A phenylalanine on a loop is the only aromatic residue at this site on the target, a YdhG-like domain-containing protein from Bacilli. Around it, helices present aliphatic side chains and threonines among charged groups.

The target sequence, possibly a single domain of the protein: MLNLQDFYPTYSEAMIAKLTELQQLIWTVANEQGNAVSESSKWGQLSIASSKGTPIRIAKFSDDEIGLFVHCQTTLIETWKTLFPDRLSFSGNRAVVLSVETPLQAAELKVCIDMALNYRTQK

The starting design, a 64-residue minibinder: SDKNDFKKIRRILKRQARRLIRKIKNGDDDDEPSRARRKLRIILAALKRLSRYIRRRSHDDHHQ

Computed backbone of the complex, before any changes:
């Protein structure tokens, strides 16, 4: 796992802590499935990808929000809006928006991460 | 644990599916019939994934 303080040197400590929680959740889901992931930089954002899925990017969204981003051409955001219309917040067809100040919706996010990491397979 | 998290989501999604089925049957849904059926397919596909995922995690003691 890349160190997010080094990756995002201008982010606040609270922002880094919340992004690290989300990063850890992605790795937890991947490891439980035996799904190898790699981390890289894409347009200055941390990108976490499996060969079985589509990349997940995580970054600041606003002063008090972080984003989980997927490619707008996927069906993922549409699917997640249908599954979790009241439990998660979204921006357009490319982002889940999460508060820095409240606990992550871990159960819902694990489902979303599983779908992204396996997006290219039917299993 | 992750298994309990997935079971919680499965319960929520089952509730959503039942509500949607009732709305479709009663004609109370303001959505187009094709939109309502698409939403239901999405929820049912997610439930199938969750049930398989839960079963795989507890493979040793539950084959249901």
């Amino acid at each position: 796992m890349l160190n997010l303080q080094d990756f995002y040197p201008t982010y606040s400590e609270a922002m880094i802590a919340k992004l690290t929680e989300l990063q850890q959740l992605i790795w937890t889901v991947a490891n439980e499935q035996g799904n190898a992931v790699s981390e890289s930089s894409k347009w200055g954002q941390l990108s976490i990808a499996s060969s079985k899925g589509t990349p997940i990017r995580i970054a600041k969204f606003s002063d008090d929000e972080i984003g989980l981003f997927v490619h707008c051409q996927t069906t993922l955001i549409e699917t997640w809006k249908t599954l979790f219309p009241d439990r998660l917040s979204f921006s357009g067809n490319r982002a889940v928006v999460l508060s820095v100040e409240t606990p992550l919706q871990a159960a819902e996010l694990k489902v979303c991460i599983d779908m992204a990491l396996n997006y290219r397979t039917q299993k | 644990s992750d298994k309990n998290d997935f079971k919680k989501i499965r319960r929520i999604l089952k509730r959503q599916a039942r509500r949607l089925i009732r709305k479709i049957k009663n004609g109370d849904d303001d959505d187009e019939p094709s939109r309502a059926r698409r939403k239901l397919r999405i929820i049912l596909a997610a439930l199938k994934r969750l049930s398989r995922y839960i079963r795989r995690r507890s493979h040793d003691d539950h084959h249901q």

All structures and outcomes here are model predictions, and none comes from an experiment.

The binder's first helix lays Phe6, Ile9 and Leu13 across a patch that includes target Leu83, Phe84, Ala107 and Val111. Its second helix adds Ile42 and Ala46 against Leu83, and pairs arginines with target Glu32, Glu78 and Asp114. Each design is made from the best design so far and compared with it, and swaps carry forward only when it ranks better.

The first design combines Ile43→Val and Arg57→Ile on the second helix. Ile43 only grazes target Thr82 and Leu83, while Arg57 forms a salt bridge with target Glu32. The ranking is about the same. Val43 keeps the marginal contact and Ile57 hardly reaches Glu32, which suggests that this salt bridge is dispensable.

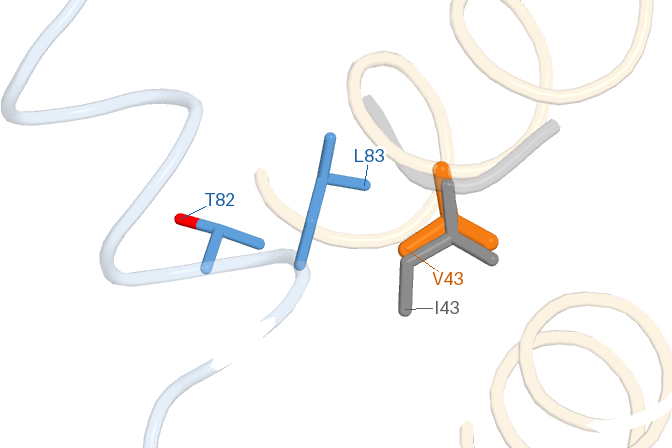
Ile43→Val beside target Thr82 and Leu83, with the old side chain in gray, the new one in orange and target residues in blue. In every panel, a dashed line is a polar contact in that particular model; some don't hold up in repeat predictions, and the text doesn't count them.

Ile42→Leu changes a second-helix residue that rests against target Thr79, Thr82 and Leu83. Predicted affinity decreases. Leu42 keeps the threonines but loses Leu83. The side chains are isomers, so the cost probably comes from shape, with the branch moved one carbon outward.

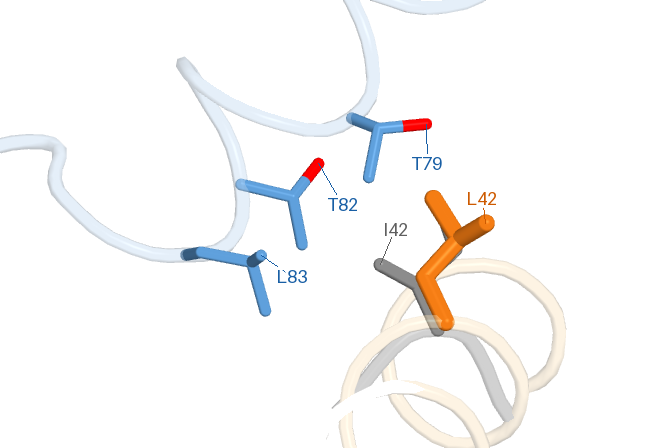
Ile42→Leu with target Thr79, Thr82 and Leu83.

Ile42→Trp replaces the same isoleucine, again starting from its seat on target Thr79, Thr82 and Leu83. This design ranks far worse. The binder shifts, Trp42 lands on target Leu76, Tyr119 and Gln122, and the salt bridges of binder Asp2 and Arg38 break. The indole seems too bulky for the original space.

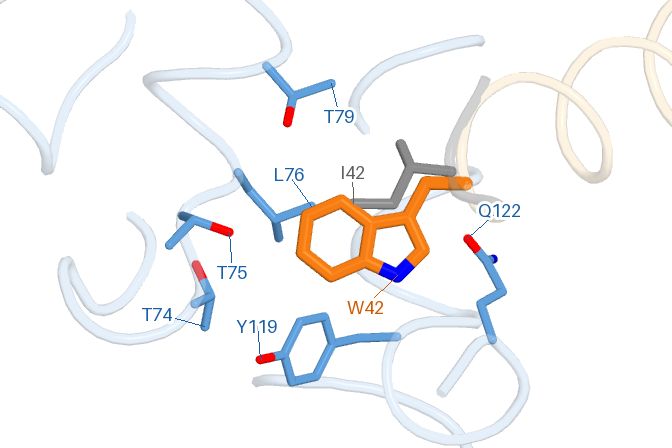
Ile42→Trp, with the old binder laid onto the new pose, near target Leu76, Thr79, Tyr119 and Gln122.

Further along the second helix, Arg49 pairs with target Asp114 and lies against Met115. Arg49→Ser is predicted to diminish binding. Serine still hydrogen-bonds to Asp114, but apparently cannot make up for the charge pairing and the long side chain that reaches Met115.

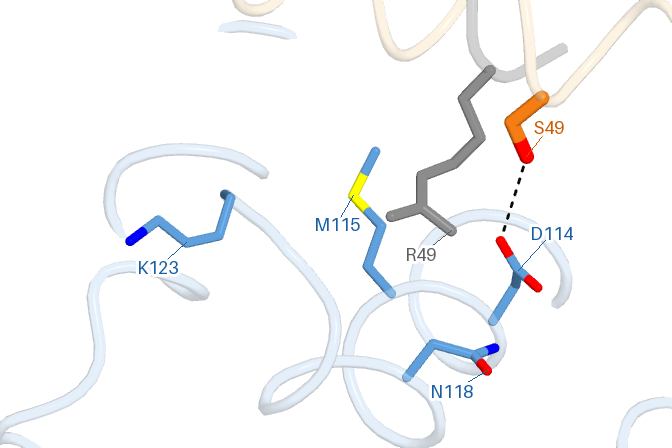
Arg49→Ser with target Asp114, Met115 and Asn118.

Ile12→Tyr alters a first-helix residue that has no lasting contact with the target. Predicted affinity rises, and this becomes the best design so far. Tyr12 lies against Phe84 and Arg87 on the target's loop. An aromatic ring suits both a phenyl group and a flat guanidinium, so the gain likely comes from extending the interface onto them.

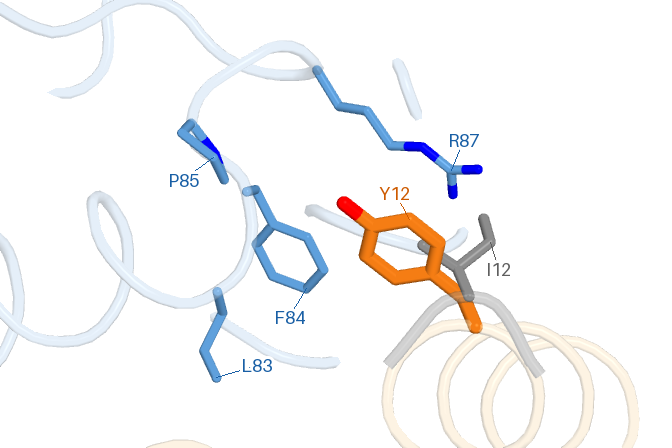
Ile12→Tyr with target Leu83, Phe84, Pro85 and Arg87.

With Tyr12 in place, the next design makes Asp2→Pro and Ile9→Leu on the first helix. Asp2 touches target Glu32 and forms a salt bridge with Lys110, and Ile9 sits among target Phe84, Ala107, Glu108 and Val111. The result is far inferior by the score. Pro2 holds no contact, Leu9 loses Val111, and binder Phe6 slips from Val111 to Ala107. Lost charge pairing and altered packing could both contribute.

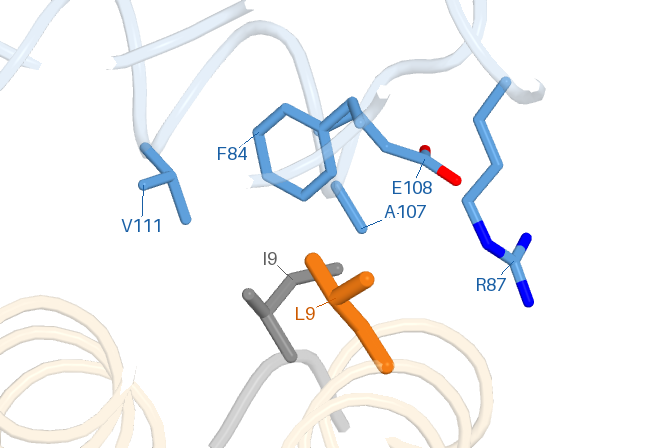
Ile9→Leu with target Phe84, Ala107, Glu108 and Val111.

Ala36→Tyr enlarges a second-helix residue that does not engage the target. Predicted affinity holds about level. The tyrosine finds no partner either, so an aromatic ring seems to add little with no target surface in reach.

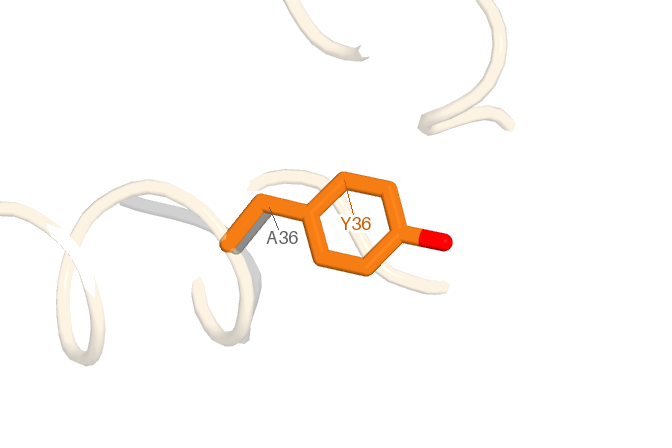
Ala36→Tyr, with no target residue near enough to draw.

Ile9→Leu now comes alone, at the position framed by target Phe84, Ala107, Glu108 and Val111. The design ranks worse. Leu9 trades Val111 for target Arg87, binder Phe6 also leaves Val111, and binder Leu13 comes off target Leu83. Leucine seems to seat this helix differently. The drop is smaller than when Asp2→Pro accompanies it, implying that the proline has a cost of its own.

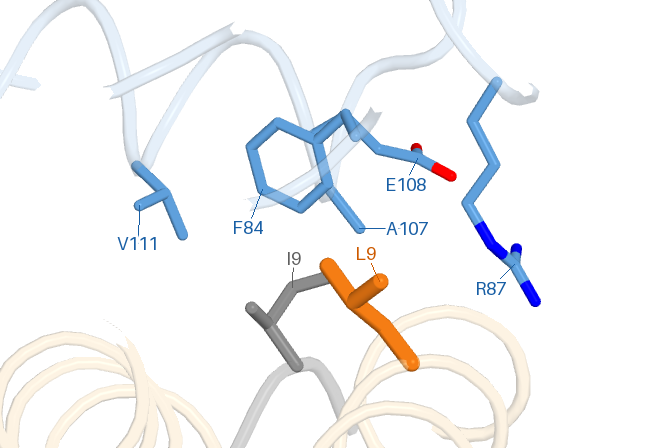
Ile9→Leu among target Phe84, Arg87, Ala107, Glu108 and Val111.

Tyr12→His and Lys39→Leu change one residue on each helix. Tyr12 covers target Phe84 and Arg87, and Lys39 leans on target Thr82. Predicted affinity falls sharply. Leu39 still meets Thr82, but His12 merely brushes target Leu83 and Pro85, the binder moves, and its Asp2 loses the salt bridge to Lys110. Loss of the loop packing is a plausible cause, though the swaps are not separated.

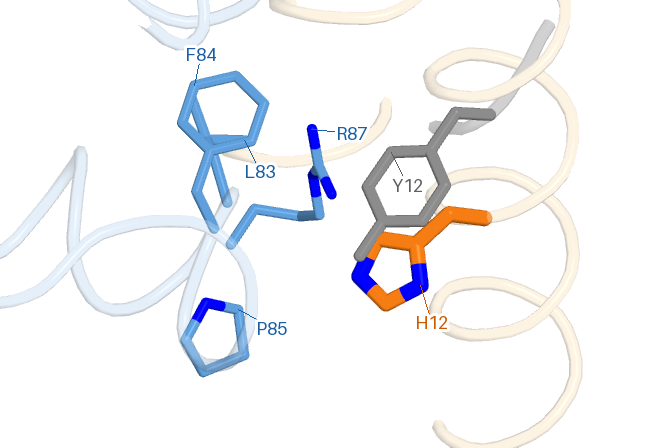
Tyr12→His with target Leu83, Phe84, Pro85 and Arg87.

Gln16→Leu on the first helix comes with Arg56→Ala on the second, and neither old residue touches the target consistently. The pair is predicted to boost binding, so both join Tyr12 in the best design so far. Leu16 settles on target Leu83, while Ala56 makes no contact. Binder Tyr12 gains a hydrogen bond to the Leu83 backbone, Ile43 closes onto target Thr82, and the Asp2 backbone bonds to target Glu32. Burying Leu83 more fully is the likeliest explanation, but a contribution from Ala56 cannot be excluded.

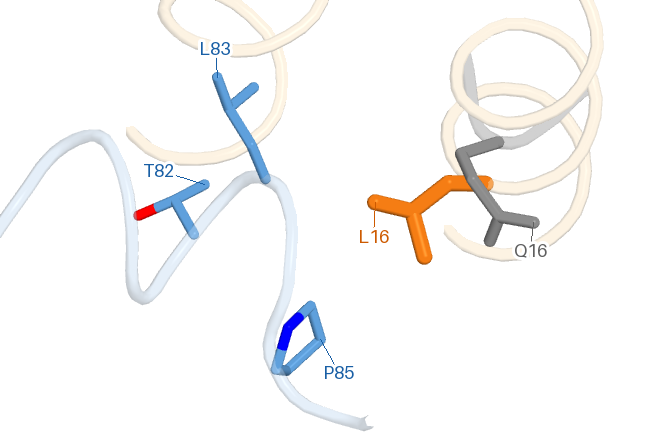
Gln16→Leu with target Thr82, Leu83 and Pro85.

Next, Asp2→Lys is paired with Ile9→Leu. Asp2 now touches target Val29 and Glu32 as well as pairing with Lys110, and Ile9 occupies its usual place between target Phe84 and Val111. The design ranks far worse. Lys2 disengages, Leu9 misses Val111, and binder Asp5 loses its own salt bridge to Lys110. Repulsion between the lysines may add to any packing penalty from leucine.

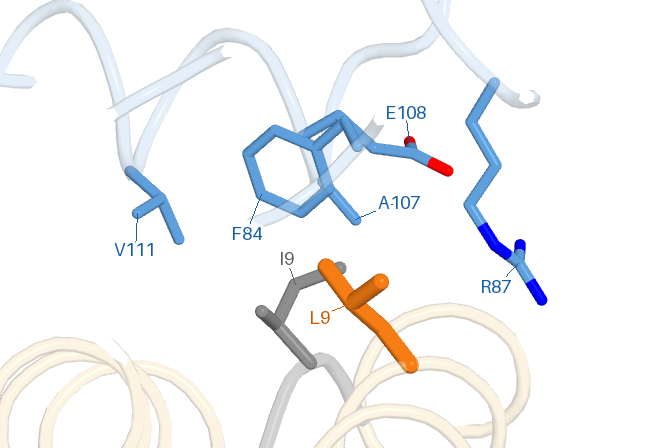
Ile9→Leu beside target Phe84, Ala107, Glu108 and Val111.

Asp60→Lys reverses a charge on a loop near the binder's C-terminus, where the aspartate has no regular target partner. By the score, the design is about equal. Lys60 also stays clear of the target, presumably too far away for its charge to matter.

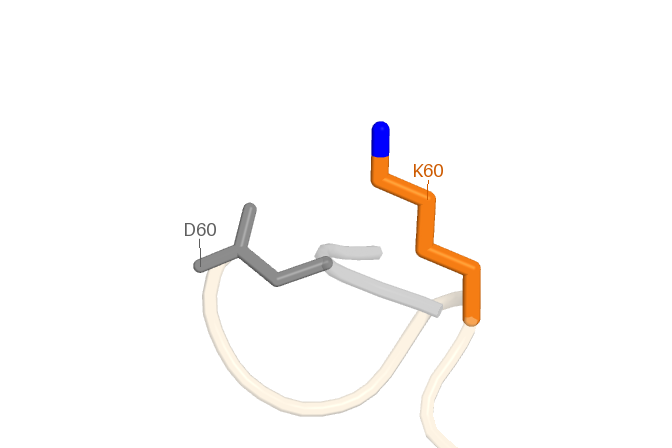
Asp60→Lys, with the old binder laid onto the new pose and no target residue near enough to draw.

Ile43→Thr changes a residue that now rests on target Thr82. Predicted affinity decreases steeply. Thr43 only skims target Leu83, and on the binder's other helix Asp2 loses its hydrogen bond to Glu32 and Phe6 its contact with Asp114. Valine, similar in size to threonine, is tolerated in the first design, so polarity is the likely problem, although that comparison involves a different background and a second swap.

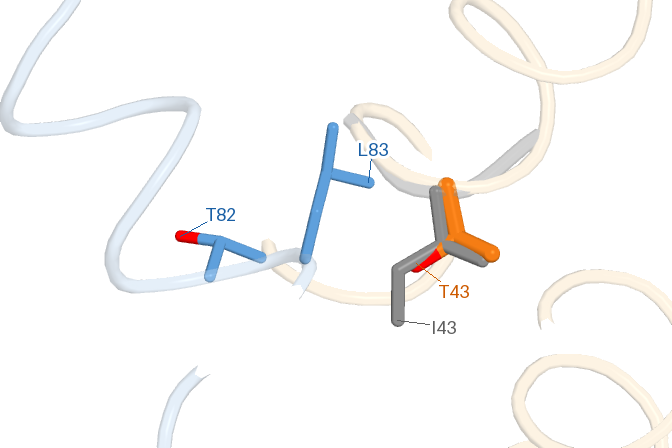
Ile43→Thr with target Thr82 and Leu83.

Another design joins Ile9→Leu to Ile24→Lys, both on the first helix. Ile9 contacts target Phe84, Ala107, Glu108 and Val111, whereas Ile24 is outside the interface. The ranking hardly moves, and neither swap is kept. Leu9 again lacks Val111 and Lys24 finds no partner, but binder Ile42 reaches target Leu83 and Tyr53 hydrogen-bonds to target Asp114. These gains may compensate, though the contacts do not clearly explain why leucine is tolerated here.

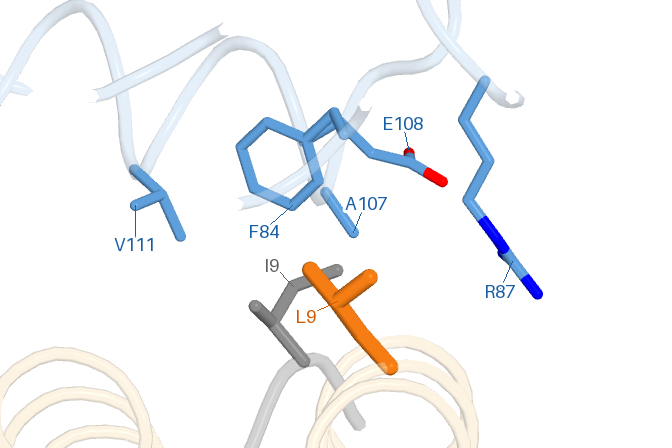
Ile9→Leu with target Phe84, Arg87, Ala107, Glu108 and Val111.

Arg10→Glu and Leu20→Phe replace first-helix residues with no persistent hold on the target. The design is inferior by the score. Neither new residue makes contact, yet binder Phe6 loses target Asp114, Arg49 loses its packing against target Gln122, and the hydrogen bond from Asp2 to target Glu32 disappears. An indirect effect through the binder's fold or charge is possible, but the cause is unclear.

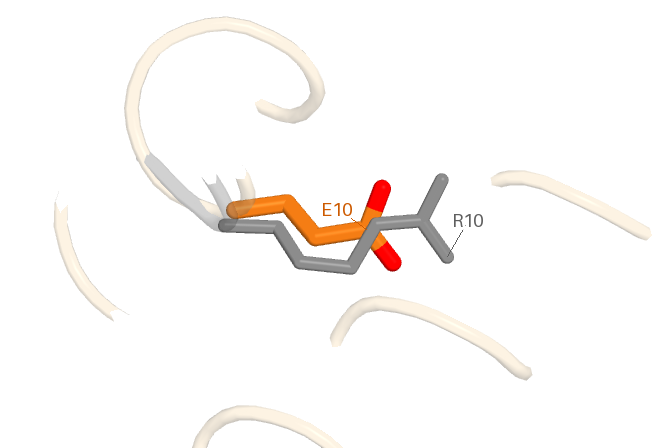
Arg10→Glu, with no target residue close enough to show.

Tyr53→Leu replaces a second-helix ring that lies against target Gln33. Predicted affinity is essentially unchanged, so tyrosine stays. Leu53 touches target Asp114 instead, suggesting that one modest contact can stand in for another here.

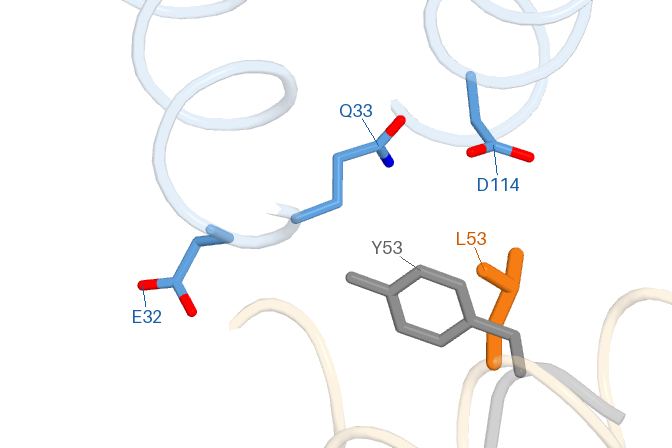
Tyr53→Leu with target Glu32, Gln33 and Asp114.

Ile9→Tyr puts a ring where isoleucine meets target Phe84, Ala107, Glu108 and Val111. It ranks far worse. The binder can no longer be placed on the target with confidence, so there are no new contacts to interpret. Tyrosine is probably too large for this space.

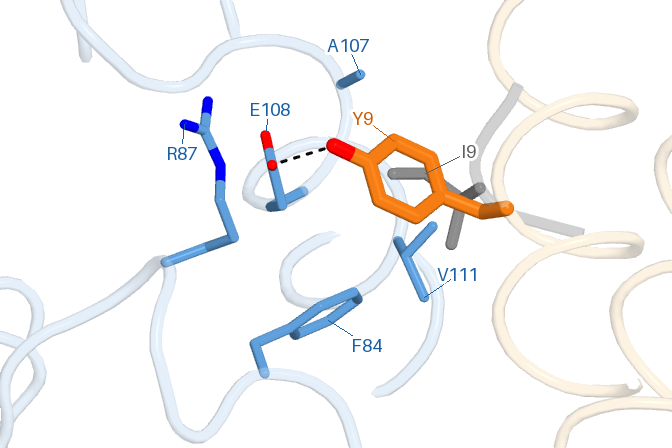
Ile9→Tyr with target Phe84, Ala107, Glu108 and Val111.

Lys39→Arg exchanges one basic side chain for another where the second helix leans on target Thr82. No real change in binding is predicted, and lysine is retained. Arg39 makes the same contact, likely because either long side chain can lie along the threonine.

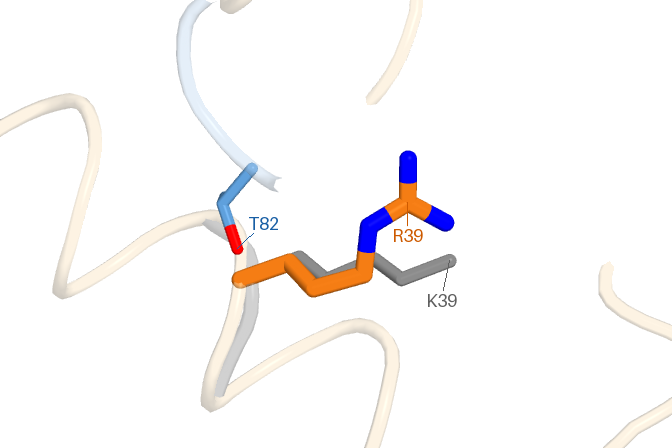
Lys39→Arg beside target Thr82.

Phe6→Met changes a first-helix residue that spans target Lys110, Val111 and Asp114. The design ranks about the same and is not carried forward. Met6 lies on target Ala107 and Lys110, while binder Ile42 picks up target Leu83 and Tyr53 bonds to target Glu32. A flexible hydrophobic side chain appears to be an adequate substitute for the ring.

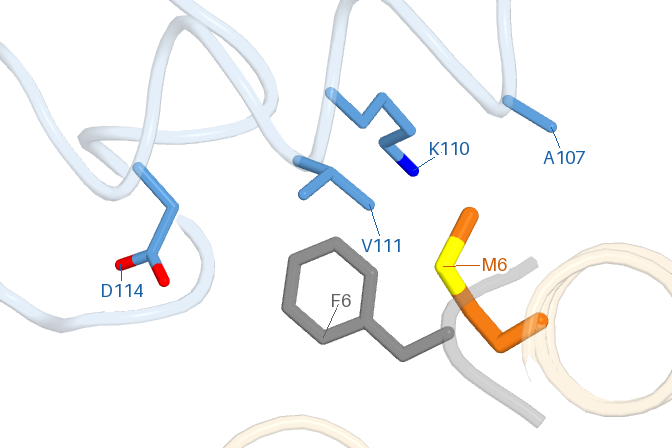
Phe6→Met with target Ala107, Lys110, Val111 and Asp114.

The best design overall carries Ile12→Tyr, Gln16→Leu and Arg56→Ala. It ranks far better than the start, and its interface is predicted with confidence.

Its sequence: SDKNDFKKIRRYLKRLARRLIRKIKNGDDDDEPSRARRKLRIILAALKRLSRYIRARSHDDHHQ

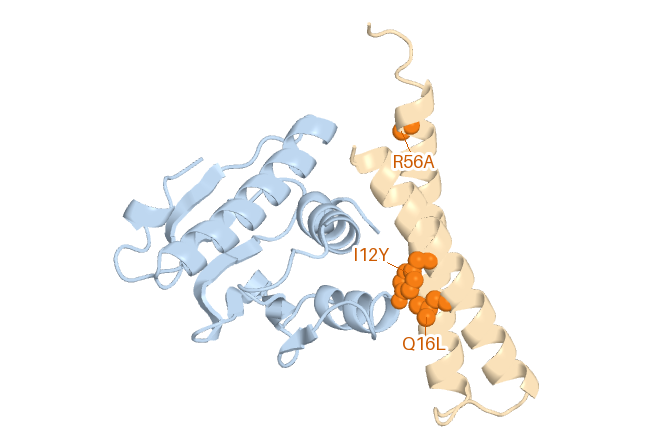
The final complex, with the target in pale blue, the binder in pale orange and the side chains that differ from the start as orange spheres.

The predictions favor a binder that covers target Leu83, Phe84 and Val111 with closely fitting, largely nonpolar side chains. On the first helix, that means isoleucine at 9, tyrosine at 12 against target Phe84 and Arg87, and probably leucine at 16 over Leu83. On the second, it means isoleucine at 42 and a nonpolar residue at 43, both near target Thr82. Around this core they favor complementary charges, with binder Arg49 facing target Asp114 and binder Asp2 and Asp5 facing target Lys110.

There appears to be latitude at binder positions 6, 53 and 57, and for either basic residue at 39, while the swaps at 36 and 60 gain nothing. The predictions argue against large rings at 9 or 42, threonine at 43, serine at 49 and probably proline or lysine at 2. Even leucine in place of isoleucine is disfavored at 42 and in most designs at 9, so shape seems to count here as well as hydrophobicity.